# Refining a minibinder against CheW

The target is CheW from Pseudomonadota, an adaptor protein that couples chemoreceptors to the kinase CheA in bacterial chemotaxis. Its binding site is made mostly of strands, with contributions from a helix and loops, and mixes hydrophobic side chains with polar and charged ones.

Target sequence: MSAVVEANKSNQDLTTHNNGDRGVRSSDVLLQLVTFNLVGEEFGLPILDVREIIRMVDVTPVPHSPNFVEGVINLRGQILPVIDLRKRFGLDSSKADEDTRIVVVEINKNLIGLIVDGVNEVLRIPSETVNPAPQIVSSGIGAEYIQGIAHYNEKMIILVDLERVFSQDEMKNLANM

The starting design, a helical minibinder of 74 residues: RRRRQIEILRRALNTPAGRLQAMIDYEGGGVPPPEKQEEYLDEILDAFDDEEDAREYLENFGLSEEDVEEVLSQ

Here is the predicted structure of the unmutated complex.
Amino acid sequence: MSAVVEANKSNQDLTTHNNGDRGVRSSDVLLQLVTFNLVGEEFGLPILDVREIIRMVDVTPVPHSPNFVEGVINLRGQILPVIDLRKRFGLDSSKADEDTRIVVVEINKNLIGLIVDGVNEVLRIPSETVNPAPQIVSSGIGAEYIQGIAHYNEKMIILVDLERVFSQDEMKNLANM
Amino acid sequence: RRRRQIEILRRALNTPAGRLQAMIDYEGGGVPPPEKQEEYLDEILDAFDDEEDAREYLENFGLSEEDVEEVLSQ
Repeated sequence: MSAVVEANKSNQDLTTHNNGDRGVRSSDVLLQLVTFNLVGEEFGLPILDVREIIRMVDVTPVPHSPNFVEGVINLRGQILPVIDLRKRFGLDSSKADEDTRIVVVEINKNLIGLIVDGVNEVLRIPSETVNPAPQIVSSGIGAEYIQGIAHYNEKMIILVDLERVFSQDEMKNLANM
Repeated sequence: RRRRQIEILRRALNTPAGRLQAMIDYEGGGVPPPEKQEEYLDEILDAFDDEEDAREYLENFGLSEEDVEEVLSQ
């Protein structure tokens, strides 16, 4: 037997490397991300959370909404809220330009548009390149919104956890818009 | 053969990764309509410079390992 063991190099509690035919360990898992920019930093979201990517359209303001809510849009008959991730994260928000996009995501069966400075690419990265977010994150973004940070191909990608970006109360309010 | 490569990539446009990558890249916006897909995919194939970069792109585009090898072997 090979108790001699890749187990040591795996640094997990699991073992068998050759007959683990179901044995996709977390270090073997590929993450598929859409990457985008906010104020000079690169962020990522899982592709399965992203429904589509559109260019900026006119957003209808909603009275008395939080400052990070730009308003609502009509996407092929469906009304959905649009939020400015720069404002949500406490970053400088600049005027939209030709690179600005709305990334339409699904959070808990609700469609939400996210305004970002630009969208870069779909990317596959090994899950083991992701490390826990440090308490001090670039640009002052709070670690509570962040799943982790990946270093891949000499780039730093900040992975956003959409379920952490909005509180339950905030999600109820967005869903009722 | 180019036609076979295009057939493989056309199927990949139906994957989540391929759809999203097209939404990012396609000049006309969204996913290219059927009548524009061949031209769009042909431009992607023409843009490959070296095999390792092409392989990475194809994997990110959503192709299976078998399909990547088939495209690169043409």

In the starting design, helix 2 lies against target residues including I47, V50, I53 and V122, while helix 4 reaches the target's L123, R124 and N153. All structures and binding effects here come from computation, not measurement.

Each trial changes the running best and is compared with it. A change such as I24→H always refers to the binder.

## 1. I24→H + E59→D

Per the model, I24→H + E59→D probably impairs recognition of the target severely. In the running best, the binder's I24 rests on target I53, V119, N120 and E121, and the backbone of its E59 hydrogen-bonds to target R124. The variant has no reliable placement, so its contacts cannot be read. A polar imidazole may suit isoleucine's spot poorly, though the shorter acid at 59 could also contribute.

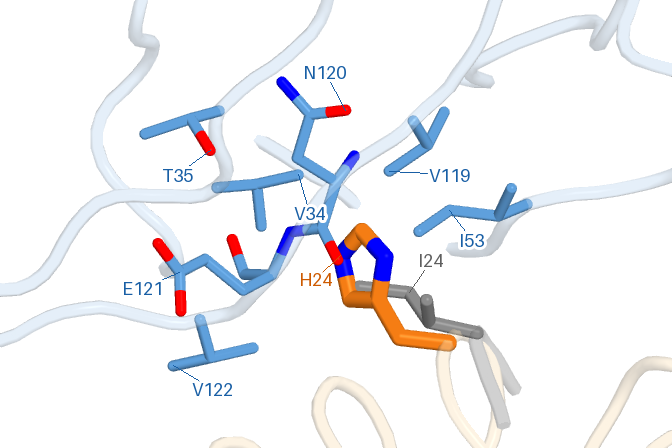
I24→H overlaid on the earlier pose, with the old side chain gray, the new one orange, and target residues including I53, V119 and E121 blue. In every panel, a dashed line is a polar contact in that particular model; the text follows the consensus of the predictions, so the two can differ.

## 2. Q21→I + M23→F

Swap in Q21→I + M23→F and predicted binding ends up far weaker. On helix 2, the binder's Q21 hydrogen-bonds to the backbone of target V122, and its M23 leans against target E52. Isoleucine's side chain cannot make that bond, and phenylalanine is stiffer and bulkier than methionine. Either could explain why the variant finds no dependable position.

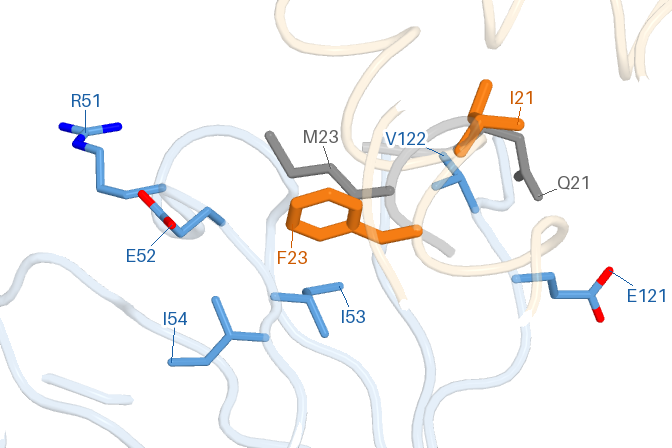
Q21→I + M23→F, with target residues including E52, I53 and V122.

## 3. M23→Q + E56→R

The way I read the prediction, M23→Q + E56→R is a large loss for binding. Glutamine puts a polar amide where methionine touches target E52. On helix 4, arginine reverses the charge of the glutamate that hydrogen-bonds to target N153, turning an acceptor into a donor. That may break the link, but the new complex is too uncertain to tell.

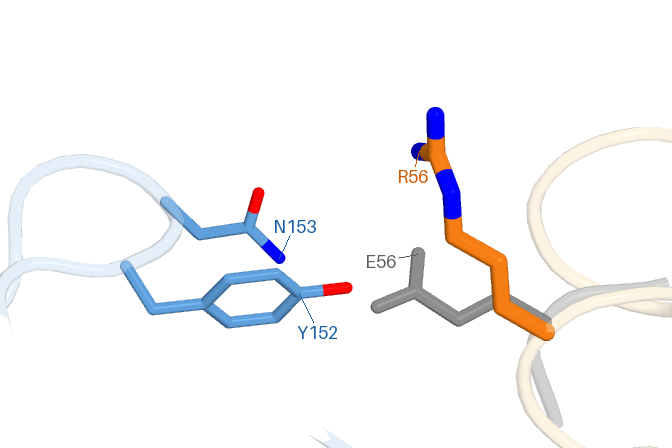
E56→R overlaid on the earlier pose, with target Y152 and N153.

## 4. L20→V + L63→Y

What L20→V + L63→Y does to modelled binding is weaken it. The binder's L20 sits among target V34, I47, V50 and I53, whereas its loop residue L63 only grazes target R124. No trustworthy arrangement emerges for the variant. Valine is still hydrophobic but may be too short to fill the patch, and the tyrosine's effect cannot be separated.

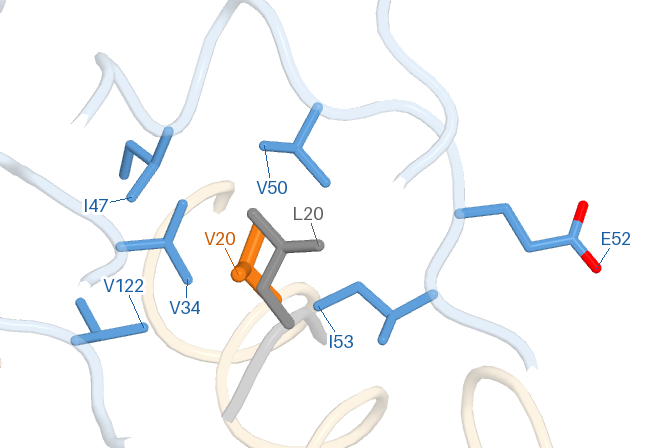
L20→V, with target residues including V34, I47, V50 and I53.

## 5. M23→W + N60→Q

Per the model, M23→W + N60→Q probably does great harm to recognition, and the binder's position becomes uncertain. Its N60, on helix 4, touches target L123 and hydrogen-bonds to the backbone of target R124. Glutamine keeps the amide but carries it a carbon further out, perhaps overshooting that partner. Tryptophan may also be too bulky beside target E52.

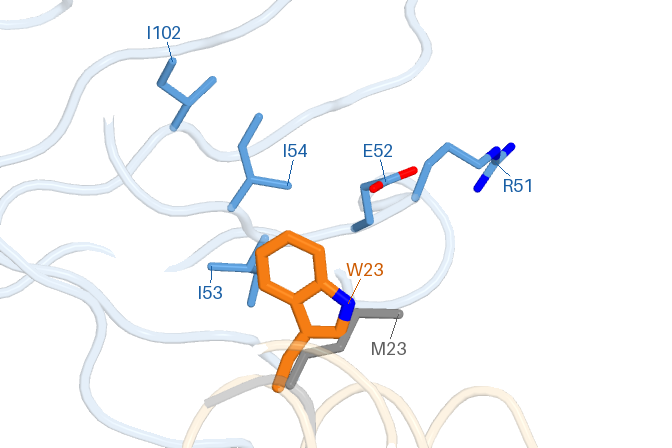
M23→W overlaid on the earlier pose, with target residues including R51, E52 and I54.

## 6. Q21→N + N60→I

Swap in Q21→N + N60→I and the design is predicted to bind much more weakly, with no settled placement. Both original amides hydrogen-bond to the target's backbone, at V122 and R124 respectively. A strand's backbone has little freedom to follow a moving partner, so the shorter asparagine may fall out of reach, while isoleucine has no polar group to offer.

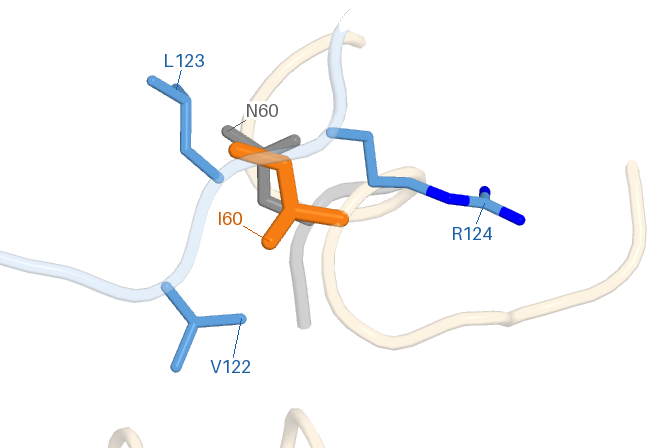
N60→I overlaid on the earlier pose, with target V122, L123 and R124.

## 7. I24→Y + N60→V

As I see the computed result, I24→Y + N60→V is a major loss for binding. Tyrosine brings a large ring to where isoleucine fits against target I53 and V119, and valine removes the amide that bonds to the backbone of target R124. Crowding and a missing hydrogen bond are plausible causes, although no reliable structure confirms them.

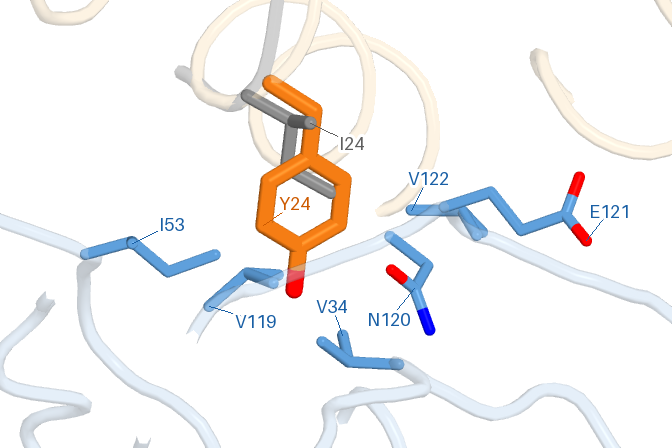
I24→Y overlaid on the earlier pose, with target residues including I53, V119 and N120.

## 8. A17→M + I24→A

What A17→M + I24→A does to predicted binding is weaken it sharply, leaving the binding geometry unresolved. The binder's A17, early in helix 2, only brushes target Q32, I47 and V122, and methionine adds length there. Alanine at 24 removes most of the side chain that meets target I53 and V119, which probably leaves a gap.

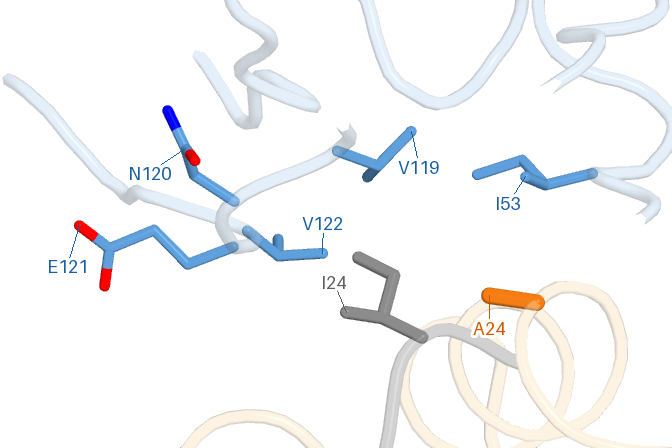
I24→A, with target I53, V119, N120, E121 and V122.

## 9. I24→Y + N60→E

Per the model, I24→Y + N60→E probably impairs recognition badly. Tyrosine again replaces the isoleucine against target I53 and V119. Glutamate might seem a good match for target R124, but the original asparagine bonds to that residue's backbone, and a carboxylate cannot donate a hydrogen bond as an amide can. Without a credible placement, the blame cannot be divided.

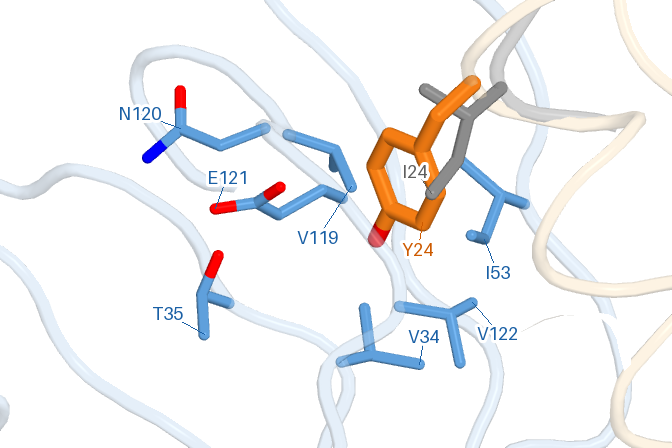
I24→Y overlaid on the earlier pose, with target residues including V34, T35, I53 and V119.

## 10. A17→T + L20→N

Swap in A17→T + L20→N and the binder ends up far weaker in the prediction, with its contacts undefined. Asparagine is close to leucine in size, but burying its amide among target V34, I47, V50 and I53 would mean giving up bonds to water. Threonine, branched close to the backbone, may also fit less easily than alanine near target Q32.

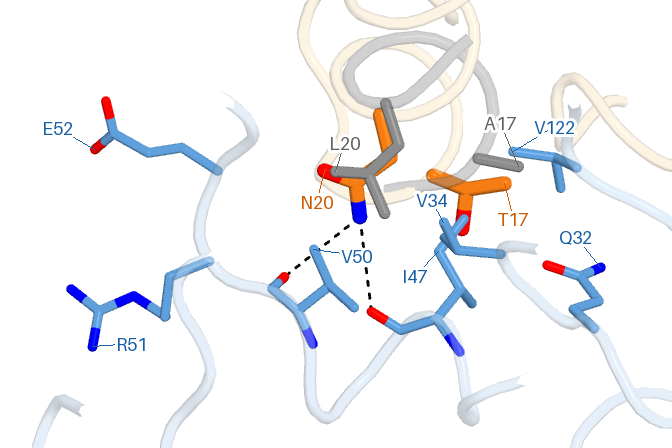
A17→T + L20→N, with target residues including Q32, V34, I47 and V50.

## 11. L20→R + G29→E

The way I read the model, L20→R + G29→E is a loss for binding. Arginine brings a charge to the hydrophobic patch around target I47 and V50, a likely mismatch. The binder's G29 makes only glancing contact with target R55. Glutamate could in principle pair with that arginine, but the variant's position is too doubtful to show it.

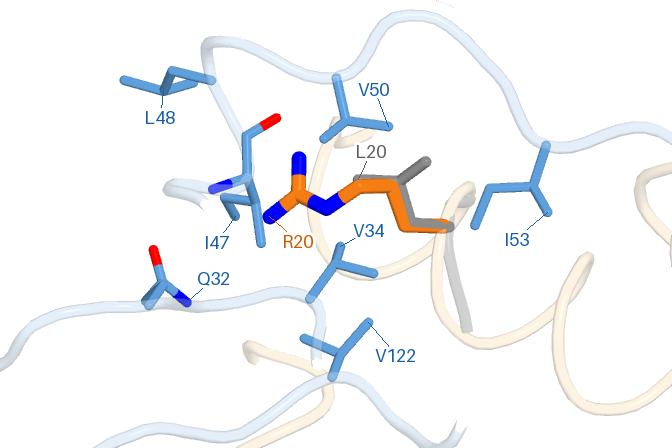
L20→R overlaid on the earlier pose, with target residues including V34, I47, V50 and I53.

## 12. A17→Y + Q21→N

What A17→Y + Q21→N does to computed binding is weaken it greatly. Tyrosine puts a rigid ring where alanine skims target Q32, I47 and V122, and asparagine shortens the reach toward the backbone of V122. No firm placement results. Trial 6 shares the asparagine and also fares badly, which casts suspicion on it without isolating it.

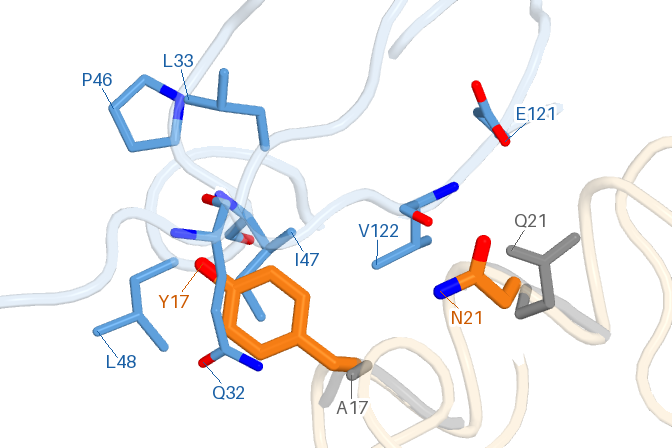
A17→Y + Q21→N overlaid on the earlier pose, with target residues including Q32, I47 and V122.

## 13. A17→E + E59→L

Per the model, A17→E + E59→L probably enhances recognition of the target greatly. Where alanine hardly makes contact, the binder's E17 hydrogen-bonds to target Q32 and lies against Q32, I47 and V122. Its L59 rests on target R124, in place of the earlier backbone hydrogen bond, while its P16 loses contact with target L48.

Glutamate and arginine both have hydrocarbon stems beneath their charged tips, so each change may add useful nonpolar contact. Neither can take the credit alone, and both enter the new running best.

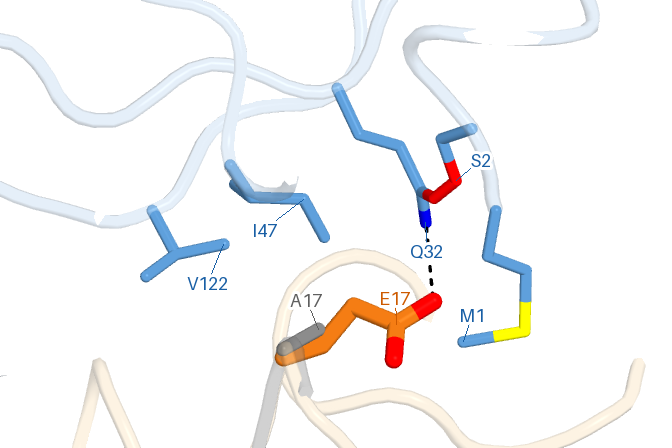
A17→E, with target residues including Q32, I47 and V122.

## 14. L59→S + N60→M

Swap in L59→S + N60→M and expected binding ends up far weaker. The binder's S59 scarcely reaches target R124. Its M60 only grazes target V122, giving up asparagine's contacts with L123 and R124, including the backbone hydrogen bond. The binder shifts: its R19 gains a hydrogen bond to the backbone of target R51, and its E17 leaves target V122. This suggests that helix 4 helps set the overall orientation. Neither change is kept.

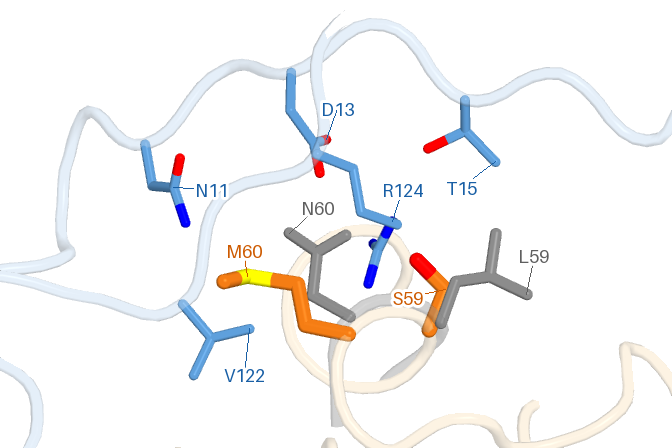
L59→S + N60→M, with the old binder overlaid on the new pose and target residues including V122 and R124.

## 15. R1→S + E17→P

The way I see the prediction, R1→S + E17→P is a gain for binding. The binder's P17 still touches target I47 but gives up glutamate's contacts with Q32 and V122, including the hydrogen bond. Position 1 has no lasting target contact before or after.

The contacts do not explain the gain. Proline is often well tolerated in a helix's first turn and may steady helix 2, but the serine could also matter. Both changes join the running best.

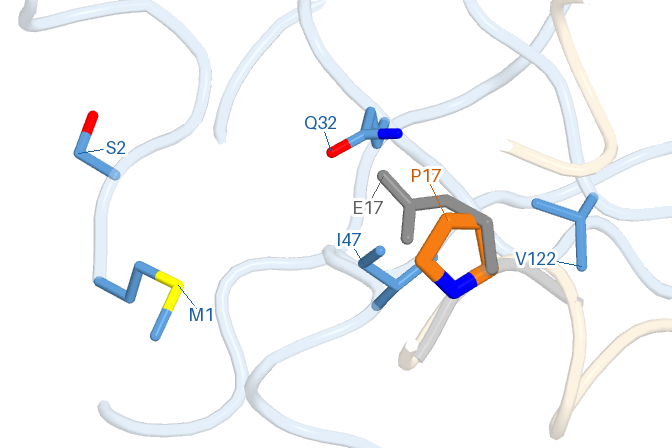
E17→P, with target residues including Q32, I47 and V122.

## 16. I24→A + E56→Y

What I24→A + E56→Y does to predicted binding is weaken it drastically. Alanine still touches target V119 but loses I53, N120 and E121. Tyrosine trades the hydrogen bond to target N153 for contact with neighbouring Y152. The binder moves, and its L59 no longer rests on target R124. As in trial 8, too little bulk at 24 is a plausible cause, though again it comes with another change.

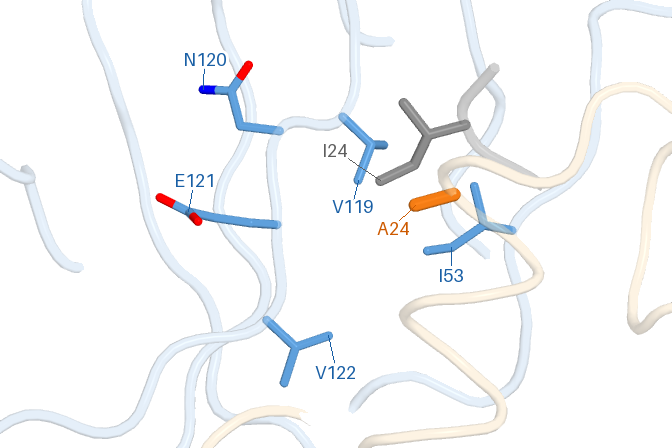
I24→A, with target residues including I53, V119, N120 and E121.

## 17. L20→H + Q21→N

Per the model, L20→H + Q21→N probably impairs recognition severely. The binder's H20 touches target V34, I47 and V50 and hydrogen-bonds to the backbones of I47 and V50, but loses I53. Its N21 still touches target V122 without bonding to the backbone.

Elsewhere, binder P16 gains contact with target L48, binder M23 with target I53, and binder N60 gains a hydrogen bond to target R124. The binder's P17, I24 and N60 lose contact with target I47, N120 and L123, respectively. The new bonds apparently fail to repay burying a polar ring and losing glutamine's bond.

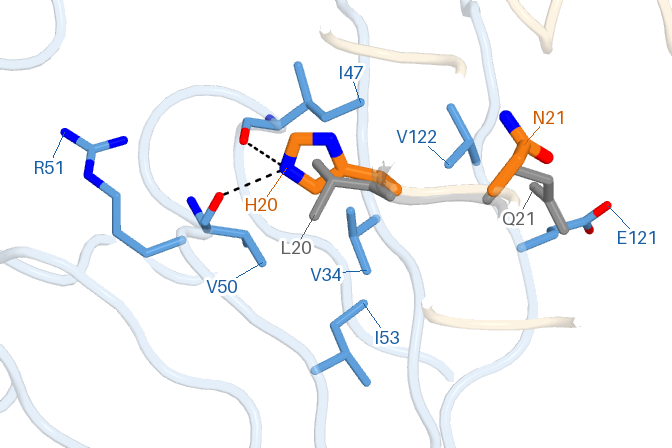
L20→H + Q21→N, with target residues including V34, I47, V50 and V122.

## 18. L20→I + E27→P

Swap in L20→I + E27→P and the design ends up a weaker binder in the model. Isoleucine keeps target I47 and V50 and adds V34 and V122, but loses I53, while binder P16 regains target L48. The backbone of the binder's loop residue E27 hydrogen-bonds to target R55, which proline merely brushes. Altered branching at 20 or a constrained loop could be responsible, and neither change is kept.

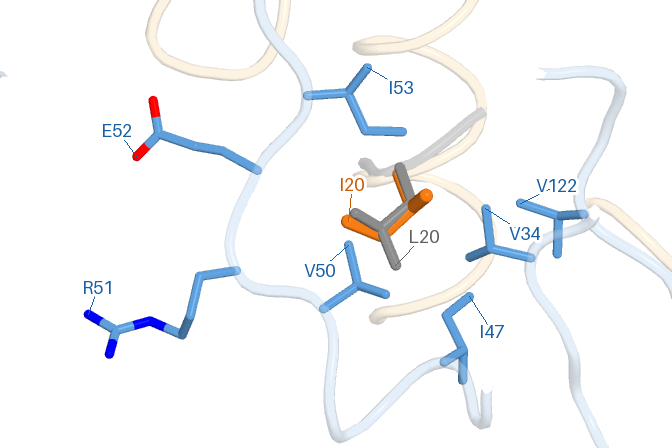
L20→I, with target residues including V34, I47, V50, I53 and V122.

## The overall best and what CheW wants

The overall best comes from trial 15. It carries R1→S + A17→P + E59→L relative to the start and is predicted to bind far better, with a confidently modelled interface.

Final sequence: SRRRQIEILRRALNTPPGRLQAMIDYEGGGVPPPEKQEEYLDEILDAFDDEEDAREYLLNFGLSEEDVEEVLSQ

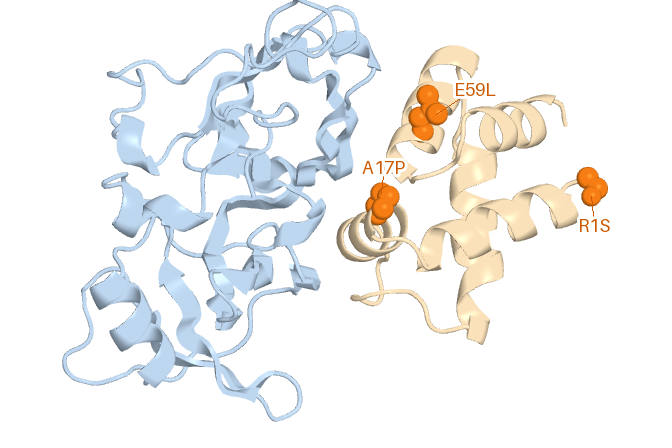
The whole final complex, with the target pale blue, the binder pale orange, and side chains that differ from the start as orange spheres.

On binder helix 2, the predictions favor medium-sized aliphatic side chains: leucine at 20 against target I47, V50 and I53, and isoleucine at 24 against target I53, V119, N120 and E121. They favor glutamine at 21, long enough to bond to the backbone of target V122. Around these, proline at 17 meets target I47, methionine at 23 meets target E52, and the loop backbone at 27 bonds to target R55.

On helix 4, they favor asparagine at 60 for the backbone of target R124, and glutamate at 56 for target N153. Leucine at 59 lies against target R124 and, in the final complex, also bonds to it through the binder's backbone.

Because the changes come in pairs, preferences at single positions remain inferences. The predictions argue against polar, charged or differently branched residues at 20, rings or alanine at 24, and changing the length or chemistry of the amides at 21 and 60. They favor preserving that arrangement while adjusting neighbouring positions such as 17 and 59.